Designing a nanobody against a Methyloligella DUF1491 protein

The target, a DUF1491 domain-containing protein from Methyloligella (possibly one domain of it): MTRLKSELWVRAYMWRLEGEGVPTVIVRRGNTEAGAIYILINRLDRTVRLFGPAPAGLAEAAGERSFVALFEGRFVPEIDANERLMREAEFDPDLWVVEAEDRAGRHFLEDWLADDAGF

The starting nanobody: QVQLVESGGGLVQAGGSLRLSCAASGFTYPPVQMRWYRQAPGKEREWVAAIIVIINYTYYADSVKGRFTISRDNAKNTVYLQMNSLKPEDTAVYYCNVITIDDDFEEYEYWGQGTQVTVSA

In silico complex, binder last:
């Protein structure tokens, strides 16, 4: 098991974004060990881009934590992303939600995006 | 028990290079972030560079971007600061700083004793 614990990954992500001058907040705290992690990128225009864990088949070859963009990678109204997250939380109450605020919409997830991901 | 030992400081002419090392030992929990700070005479201590060990990510203060490189030895808890194109303004005591996180997710911060870097015009 080379996978970083969820809370440690979340802290590292927030440290990285702080170093880039991008504010972050934990919107929902999940299970510290293995909680699924969702990332909201808020452009401060009432739209967000939502990333969540890659499906197991897509991430299998990497062996590391991997993300895919939901909504085909589009920025969507906040309410649509929040509704999706509510549905995910009903199925998986242990999930994390971390929000980053950046007018340019930068996500800083390049190292963790699934290589052959269907969005 | 926790020990941070900096080395590699010294006197160098402007435009020159130095490599600083920080050997970290005695930790119960492995470092999660390692950083360099510096303090010039009469000034407040300032952050210089960091590596977030657990995701292998580096970042820098604007004043040193492109000139300094932080790195670490993956087999050891040793962090380096390669300092190129040194300027007299880089003259300072350089401090190693380490963050650990325990099983209860509490953060602990440790500091080295510092190593002097002097850059002559």
């Amino acid at each position: 098991m080379t996978r970083l614990k969820s809370e440690l990954w979340v802290r590292a992500y927030m440290w990285r974004l702080e170093g880039e001058g991008v504010p972050t907040v934990i919107v929902r705290r999940g299970n510290t060990e293995a909680g699924a992690i969702y990332i909201l990128i808020n452009r401060l225009d009432r739209t967000v881009r939502l990333f969540g864990p890659a499906p197991a088949g897509l991430a299998e070859a990497a062996g590391e934590r991997s993300f895919v963009a939901l909504f085909e990678g589009r920025f969507v109204p906040e309410i649509d992303a929040n509704e999706r997250l509510m549905r995910e939380a009903e199925f998986d109450p242990d999930l994390w939600v971390v929000e980053a605020e950046d007018r340019a919409g930068r996500h800083f997830l390049e190292d963790w995006l699934a290589d052959d991901a269907g969005f | 028990q926790v020990q941070l030992v900096e080395s590699g400081g010294g006197l160098v002419q402007a435009g020159g290079s130095l490599r600083l090392s920080c050997a970290a030992s005695g930790f119960t929990y492995p470092p999660v972030q390692m950083r360099w700070y510096r303090q010039a005479p009469g000034k407040e201590r300032e952050w210089v560079a960091a590596i977030i060990v657990i995701i292998n990510y580096t970042y820098y203060a604007d004043s040193v971007k492109g000139r300094f490189t932080i790195s670490r030895d993956n087999a050891k808890n040793t962090v380096y600061l390669q300092m190129n194109s040194l300027k007299p303004e880089d003259t300072a005591v350089y401090y190693c700083n380490v963050i650990t996180i325990d099983d209860d997710f509490e953060e602990y911060e440790y500091w080295g004793q510092g190593t002097q870097v002097t850059v002559s015009a």

The site is mostly helical, running from target E7 to E20, and is flanked by loop residues L4, K5, T32, D111 and W112. In the starting design, the nanobody's CDR1 touches target W15, CDR2 spreads from target L4 to E20, and CDR3 gathers around target L8 and R11. Residues are numbered sequentially along each chain, not by an antibody scheme.

Every structure and binding effect described here comes from computation, not measurement. Each mutant is made from, and compared with, the template: the best nanobody so far.

What does Y57H/Y59R, in CDR2, do to the starting design?

Prediction: Binding is about unchanged. Histidine still rests on target R16 but lacks the hydrogen bond from Y57 to target E20, while arginine touches target G19 as Y59 did. Either that bond is worth little or the mutations offset each other. The template stays.

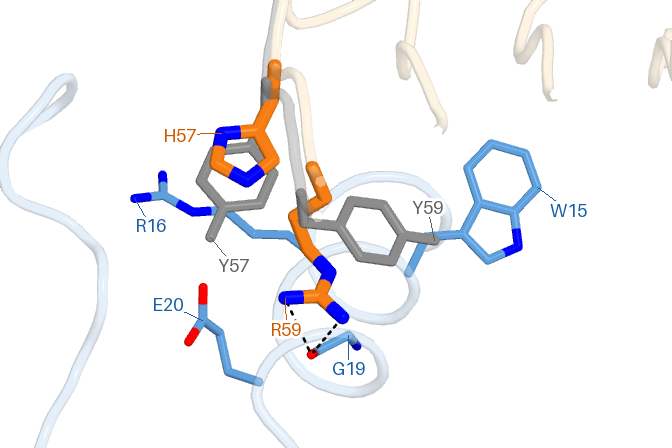
Y57H/Y59R near target R16, G19 and E20, with old side chains gray, new ones orange and target residues blue. These views use one predicted model apiece and draw its polar contacts as dashes; the description keeps to bonds found in a majority of the models.

How does Q33M/Y59I, spanning CDR1 and CDR2, compare?

Prediction: This is a better predicted binder and becomes the template. The new residues keep the old partners, target W15 for position 33 and target G19 for 59, although the nanobody's I101 loses touch with W15. Nonpolar methionine may suit the tryptophan ring better than glutamine does, but neither mutation can be credited separately.

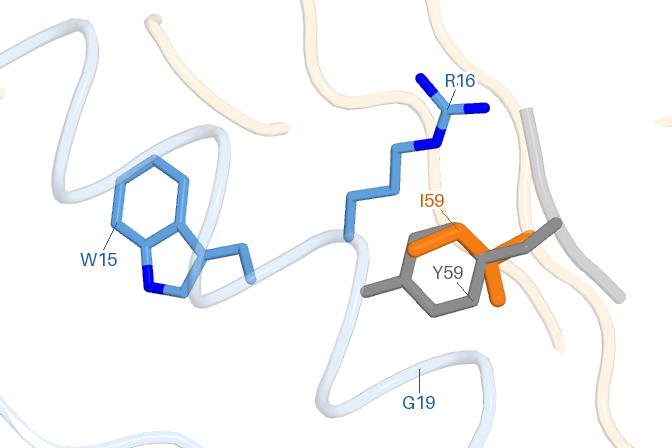
Y59I with target W15, R16 and G19.

What happens with F105L in CDR3?

Prediction: The mutation is predicted to impair binding and is dropped. F105 lies against target K5, E7, L8 and T32, and its backbone hydrogen-bonds to target R11. Leucine keeps all of this except K5, and the nanobody's I101 slips off R11. The broad ring probably covers this patch more fully.

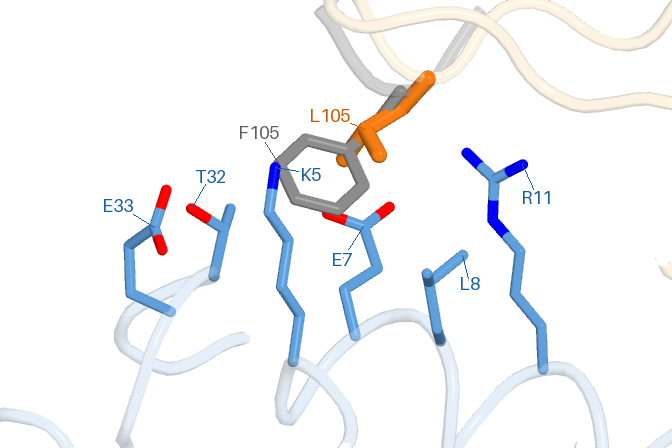
F105L among target K5, E7, L8, R11 and T32.

What about Y57R/I99L, in CDR2 and CDR3?

Prediction: The pair is predicted to improve binding, and the template takes both. R57 trades tyrosine's hydrogen bond to target E20 for a salt bridge with target D111, though its charge sits close to that of target R16. L99 reaches target W15, where I99 had no steady contact. Elsewhere, nanobody K65 pairs with E20, W47 meets target G19, and I59 meets R16. Either mutation could be behind the gain.

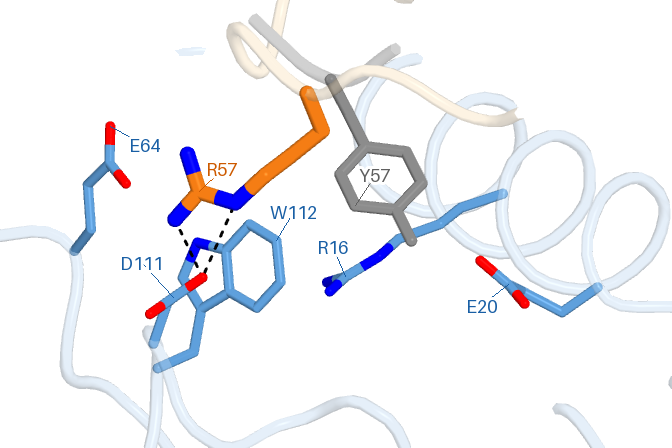
Y57R with target R16, E20, D111 and W112.

Does V53T, in CDR2, make a difference?

Prediction: Predicted binding is much the same, so V53 stays. Neither valine nor the similarly shaped threonine touches the target steadily. Nanobody R57 picks up a contact with target W112, to no evident benefit.

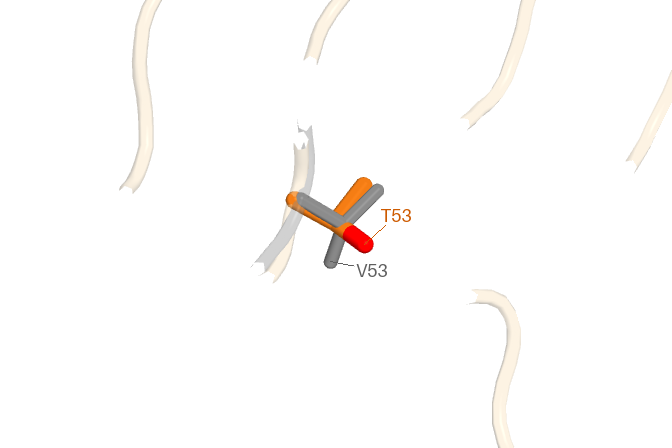
V53T, with no target residue near enough to draw.

How does the CDR3 pair F105T/E107D fare?

Prediction: It gives a poorer predicted binder and is set aside. Threonine touches and hydrogen-bonds to target E7, but gives up the ring's contacts with target K5, L8 and T32 and the backbone bond to target R11. D107 preserves the salt bridge that E107 made with R11, so position 105 is the likelier cause.

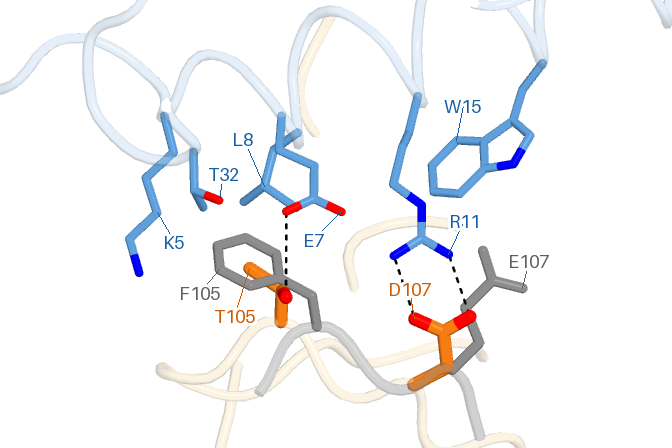
F105T/E107D with target K5, E7, L8, R11 and T32.

What is the effect of I59T/L99R?

Prediction: These mutations are predicted to impair binding severely, and neither is kept. T59 holds on to target R16 but loses target G19. R99 still lies on target W15 and adds a salt bridge with target E18. Other contacts shift: nanobody I54 leaves target L4 and I101 leaves W15, while I54 and E107 gain contacts with that tryptophan. A charge at 99 may disturb the nonpolar cluster there, though T59 could share the blame.

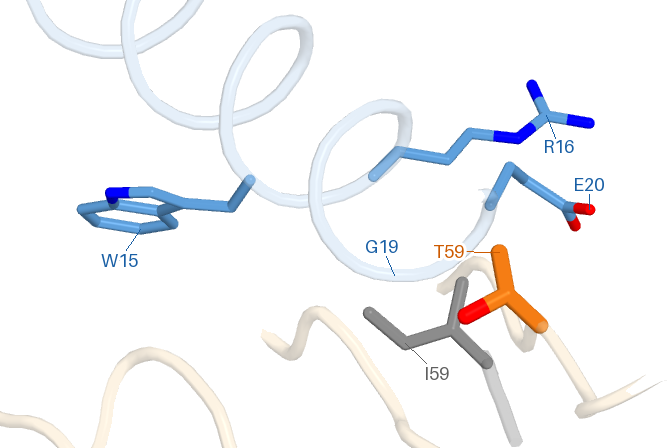
I59T with target W15, R16, G19 and E20.

And if the template receives I54G/L99A?

Prediction: The mutant is a far poorer predicted binder, with no reliable placement on the target, and is discarded. In the template, I54 covers target L4, L8 and A12, and L99 leans on target W15. Glycine and alanine probably remove too much nonpolar surface, but their separate effects are unknown.

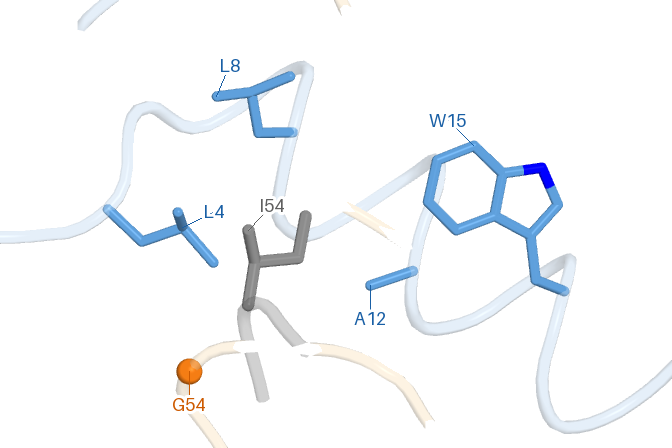
I54G overlaid on the template's pose, with target L4, L8, A12 and W15.

How does the site respond to I52M in CDR2?

Prediction: This single mutation is predicted to impair binding greatly, and I52 stays. Isoleucine sits against target A12, W15 and R16 in the middle of the site, whereas the methionine mutant finds no convincing binding position. Both residues are hydrophobic, which suggests that the compact, branched shape matters.

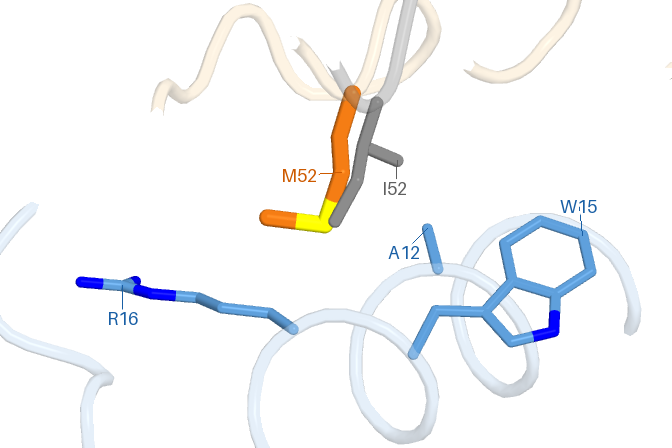
I52M with target A12, W15 and R16.

What comes of M33Y/R57Y?

Prediction: The result is a poorer predicted binder, so the template stands. Y33 touches target W15 as methionine did. Y57 regains its hydrogen bond to target E20 but forfeits the salt bridge with target D111; nanobody K65 also lets go of E20, and W47 of target G19. Tyrosine may compete with K65 for that glutamate, although a cost from Y33 cannot be excluded.

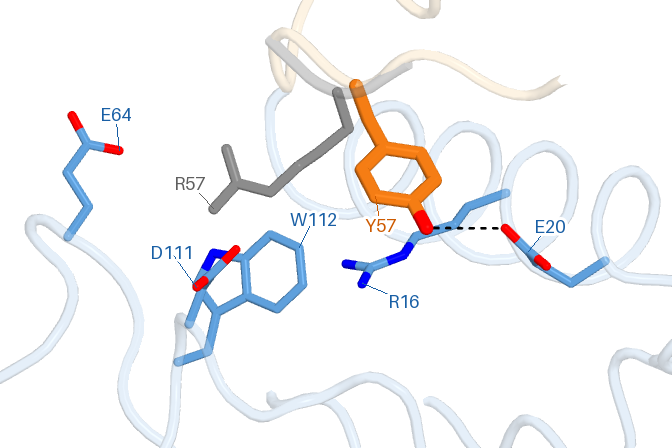
R57Y with target R16, E20, D111 and W112.

How about R57N/F105R?

Prediction: Predicted binding falls sharply, and both mutations are dropped. N57 replaces the salt bridge to target D111 with hydrogen bonds to D111 and target R16, and touches target W112. R105 forms a salt bridge with target E7, but loses the ring's packing and brings a positive charge near target R11. Nanobody I101 also leaves target L8. The damage plausibly centres on 105, though the pair cannot prove it.

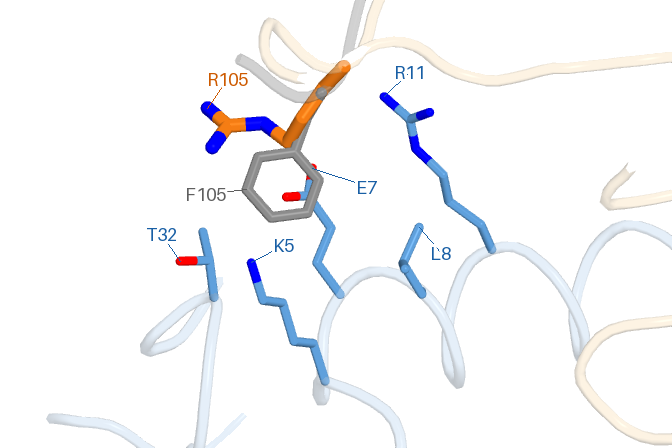
F105R among target K5, E7, L8, R11 and T32.

What does R57Q do on its own?

Prediction: R57Q is predicted to improve binding and joins the template. Glutamine gives up the salt bridge with target D111, but hydrogen-bonds to both D111 and target R16 and rests against R16 and target W112. Nanobody I59 also reaches target E20. An amide can donate and accept hydrogen bonds, so it probably serves both charged neighbours without arginine's repulsion from R16. N57 made the same contacts, which strengthens the suspicion that F105R hurt the previous mutant.

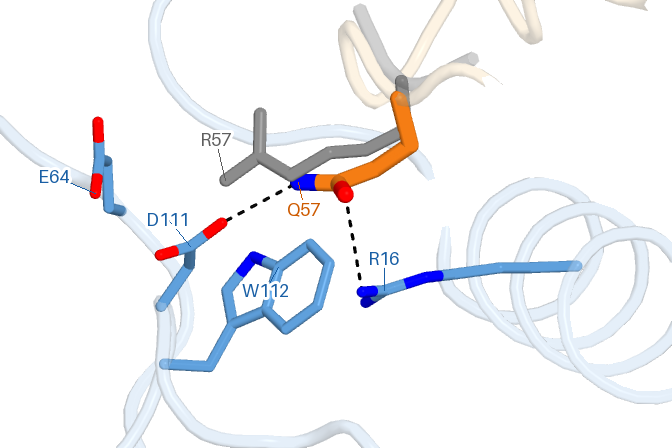
R57Q with target R16, D111 and W112.

What follows from F105V/E107V?

Prediction: This is a much poorer predicted binder and is not carried forward. V105 keeps the backbone bond to target R11, but its side chain reaches only target E7. V107 cannot form a salt bridge and merely grazes R11, while nanobody I101 loses R11 and target W15. Removing ring and charge together seems to loosen much of CDR3.

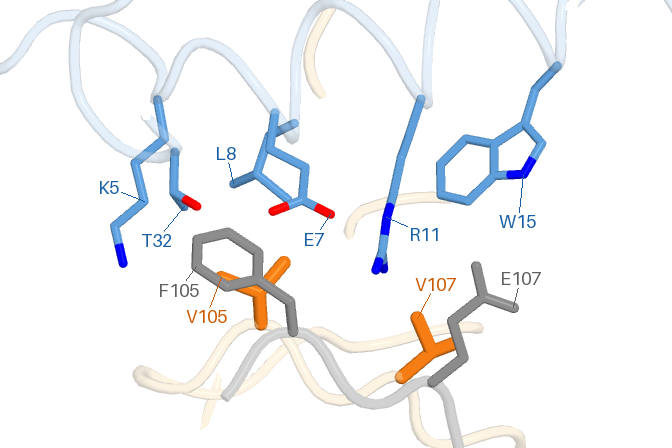
F105V/E107V with target E7, L8, R11, W15 and T32.

How does I59R/F105L behave?

Prediction: Together they are predicted to impair binding badly, leaving no dependable model of the complex, so the template remains. In the template, I59 lies on target R16 and E20, and F105 covers the patch around target L8. F105L alone cost less in an earlier template, hinting that R59 adds harm, perhaps through its charge near R16. Yet R59 was tolerated alongside H57, so any penalty seems to depend on context.

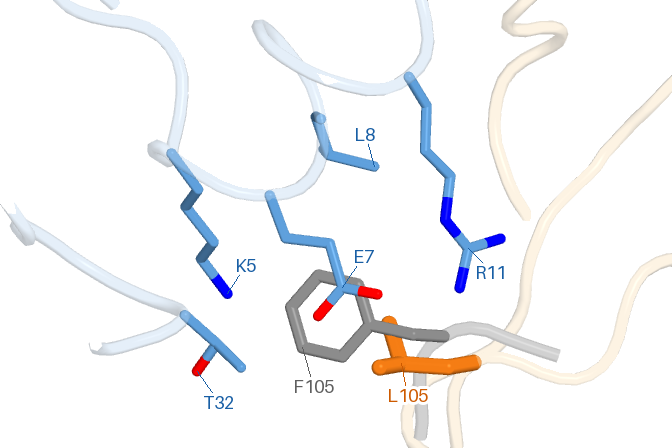
F105L overlaid on the template's pose, with target K5, E7, L8, R11 and T32.

Does Y29D, in CDR1, matter?

Prediction: Predicted binding hardly moves, and Y29 stays. Neither side chain makes lasting contact with the target, which probably explains why so large a chemical change passes unnoticed.

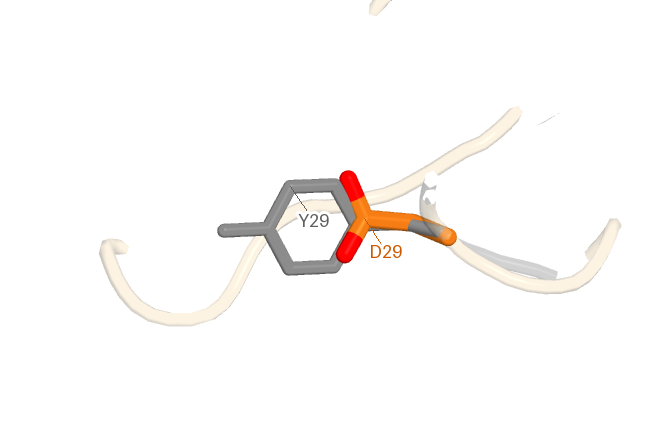
Y29D, with no target residue close enough to show.

What does V53T do now that the template carries Q57?

Prediction: Again it is about as good a predicted binder as the template, which keeps V53. Although it sits between interface residues I52 and I54 of the nanobody, position 53 makes no steady target contact as either residue.

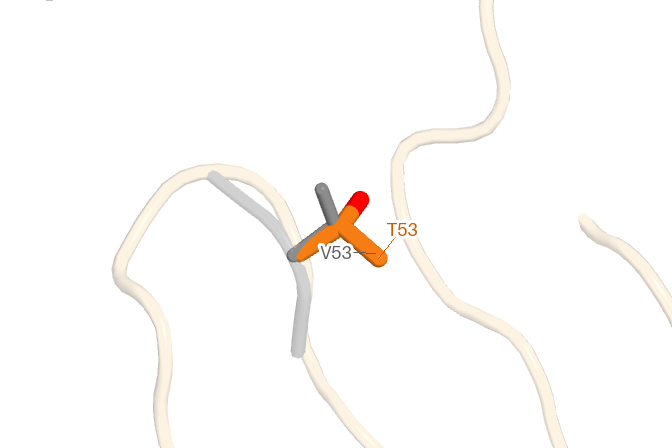
V53T, with no target residue within drawing range.

Where does F105Y/E107M lead?

Prediction: It leads to a poorer predicted binder and is left behind. Tyrosine retains target E7, L8 and T32 and adds a hydrogen bond to target E33, but loses target K5 and the backbone bond to target R11. M107 only brushes R11 and target W15, with no salt bridge, and nanobody I101 loses both of those residues. The weakened hold on R11 is a likely cause, but either mutation could contribute.

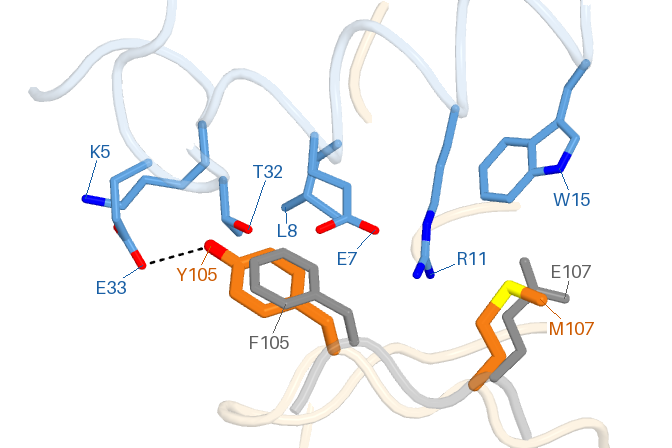
F105Y/E107M with target E7, L8, R11, T32 and E33.

What is the outcome of I54M in CDR2?

Prediction: I54M is predicted to impair binding, so I54 stays. Methionine touches target L4, L8 and A12 just as isoleucine does, and adds target W15. The contacts do not explain the loss; the more flexible chain may simply fit less snugly.

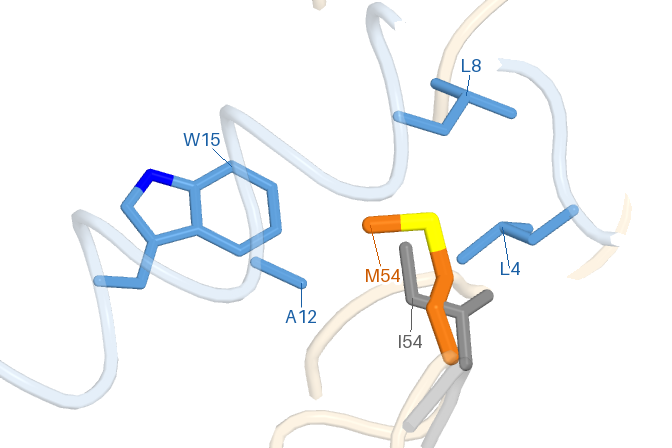
I54M with target L4, L8, A12 and W15.

The best design carries Q33M/Y57Q/Y59I/I99L. It is a far better predicted binder than the start, and its interface is modelled with confidence.

Its sequence is: QVQLVESGGGLVQAGGSLRLSCAASGFTYPPVMMRWYRQAPGKEREWVAAIIVIINQTIYADSVKGRFTISRDNAKNTVYLQMNSLKPEDTAVYYCNVLTIDDDFEEYEYWGQGTQVTVSA

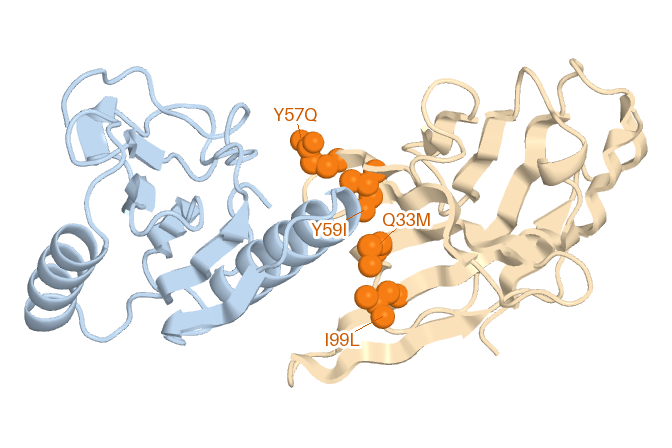
The final complex, with the target pale blue, the nanobody pale orange and the side chains that differ from the start as orange spheres.

So what does this target want? The predictions favor nonpolar cover for its helical face. Nanobody V32, M33, I52, L99 and I101 surround target W15, while I52, I54 and I55 cover target A12 and its neighbours. At 52 and 54, branched isoleucine is preferred to methionine. M33, I59 and L99 are also favored, though each arrived as half of a pair.

In CDR3, the predictions favor phenylalanine at 105, spanning target K5, E7, L8 and T32, and probably an acid at 107 to pair with target R11. At the other end, they favor neutral, hydrogen-bonding glutamine at 57, between target R16 and D111, with framework K65 meeting target E20. Positions 29 and 53 make little difference to the substitutions tried.

The changes to avoid are those that shrink the nonpolar side chains or replace them with charged ones. Mutants with arginine at 99 or 105 are much poorer predicted binders despite their new salt bridges, so an added contact is no reason in itself to give up close packing.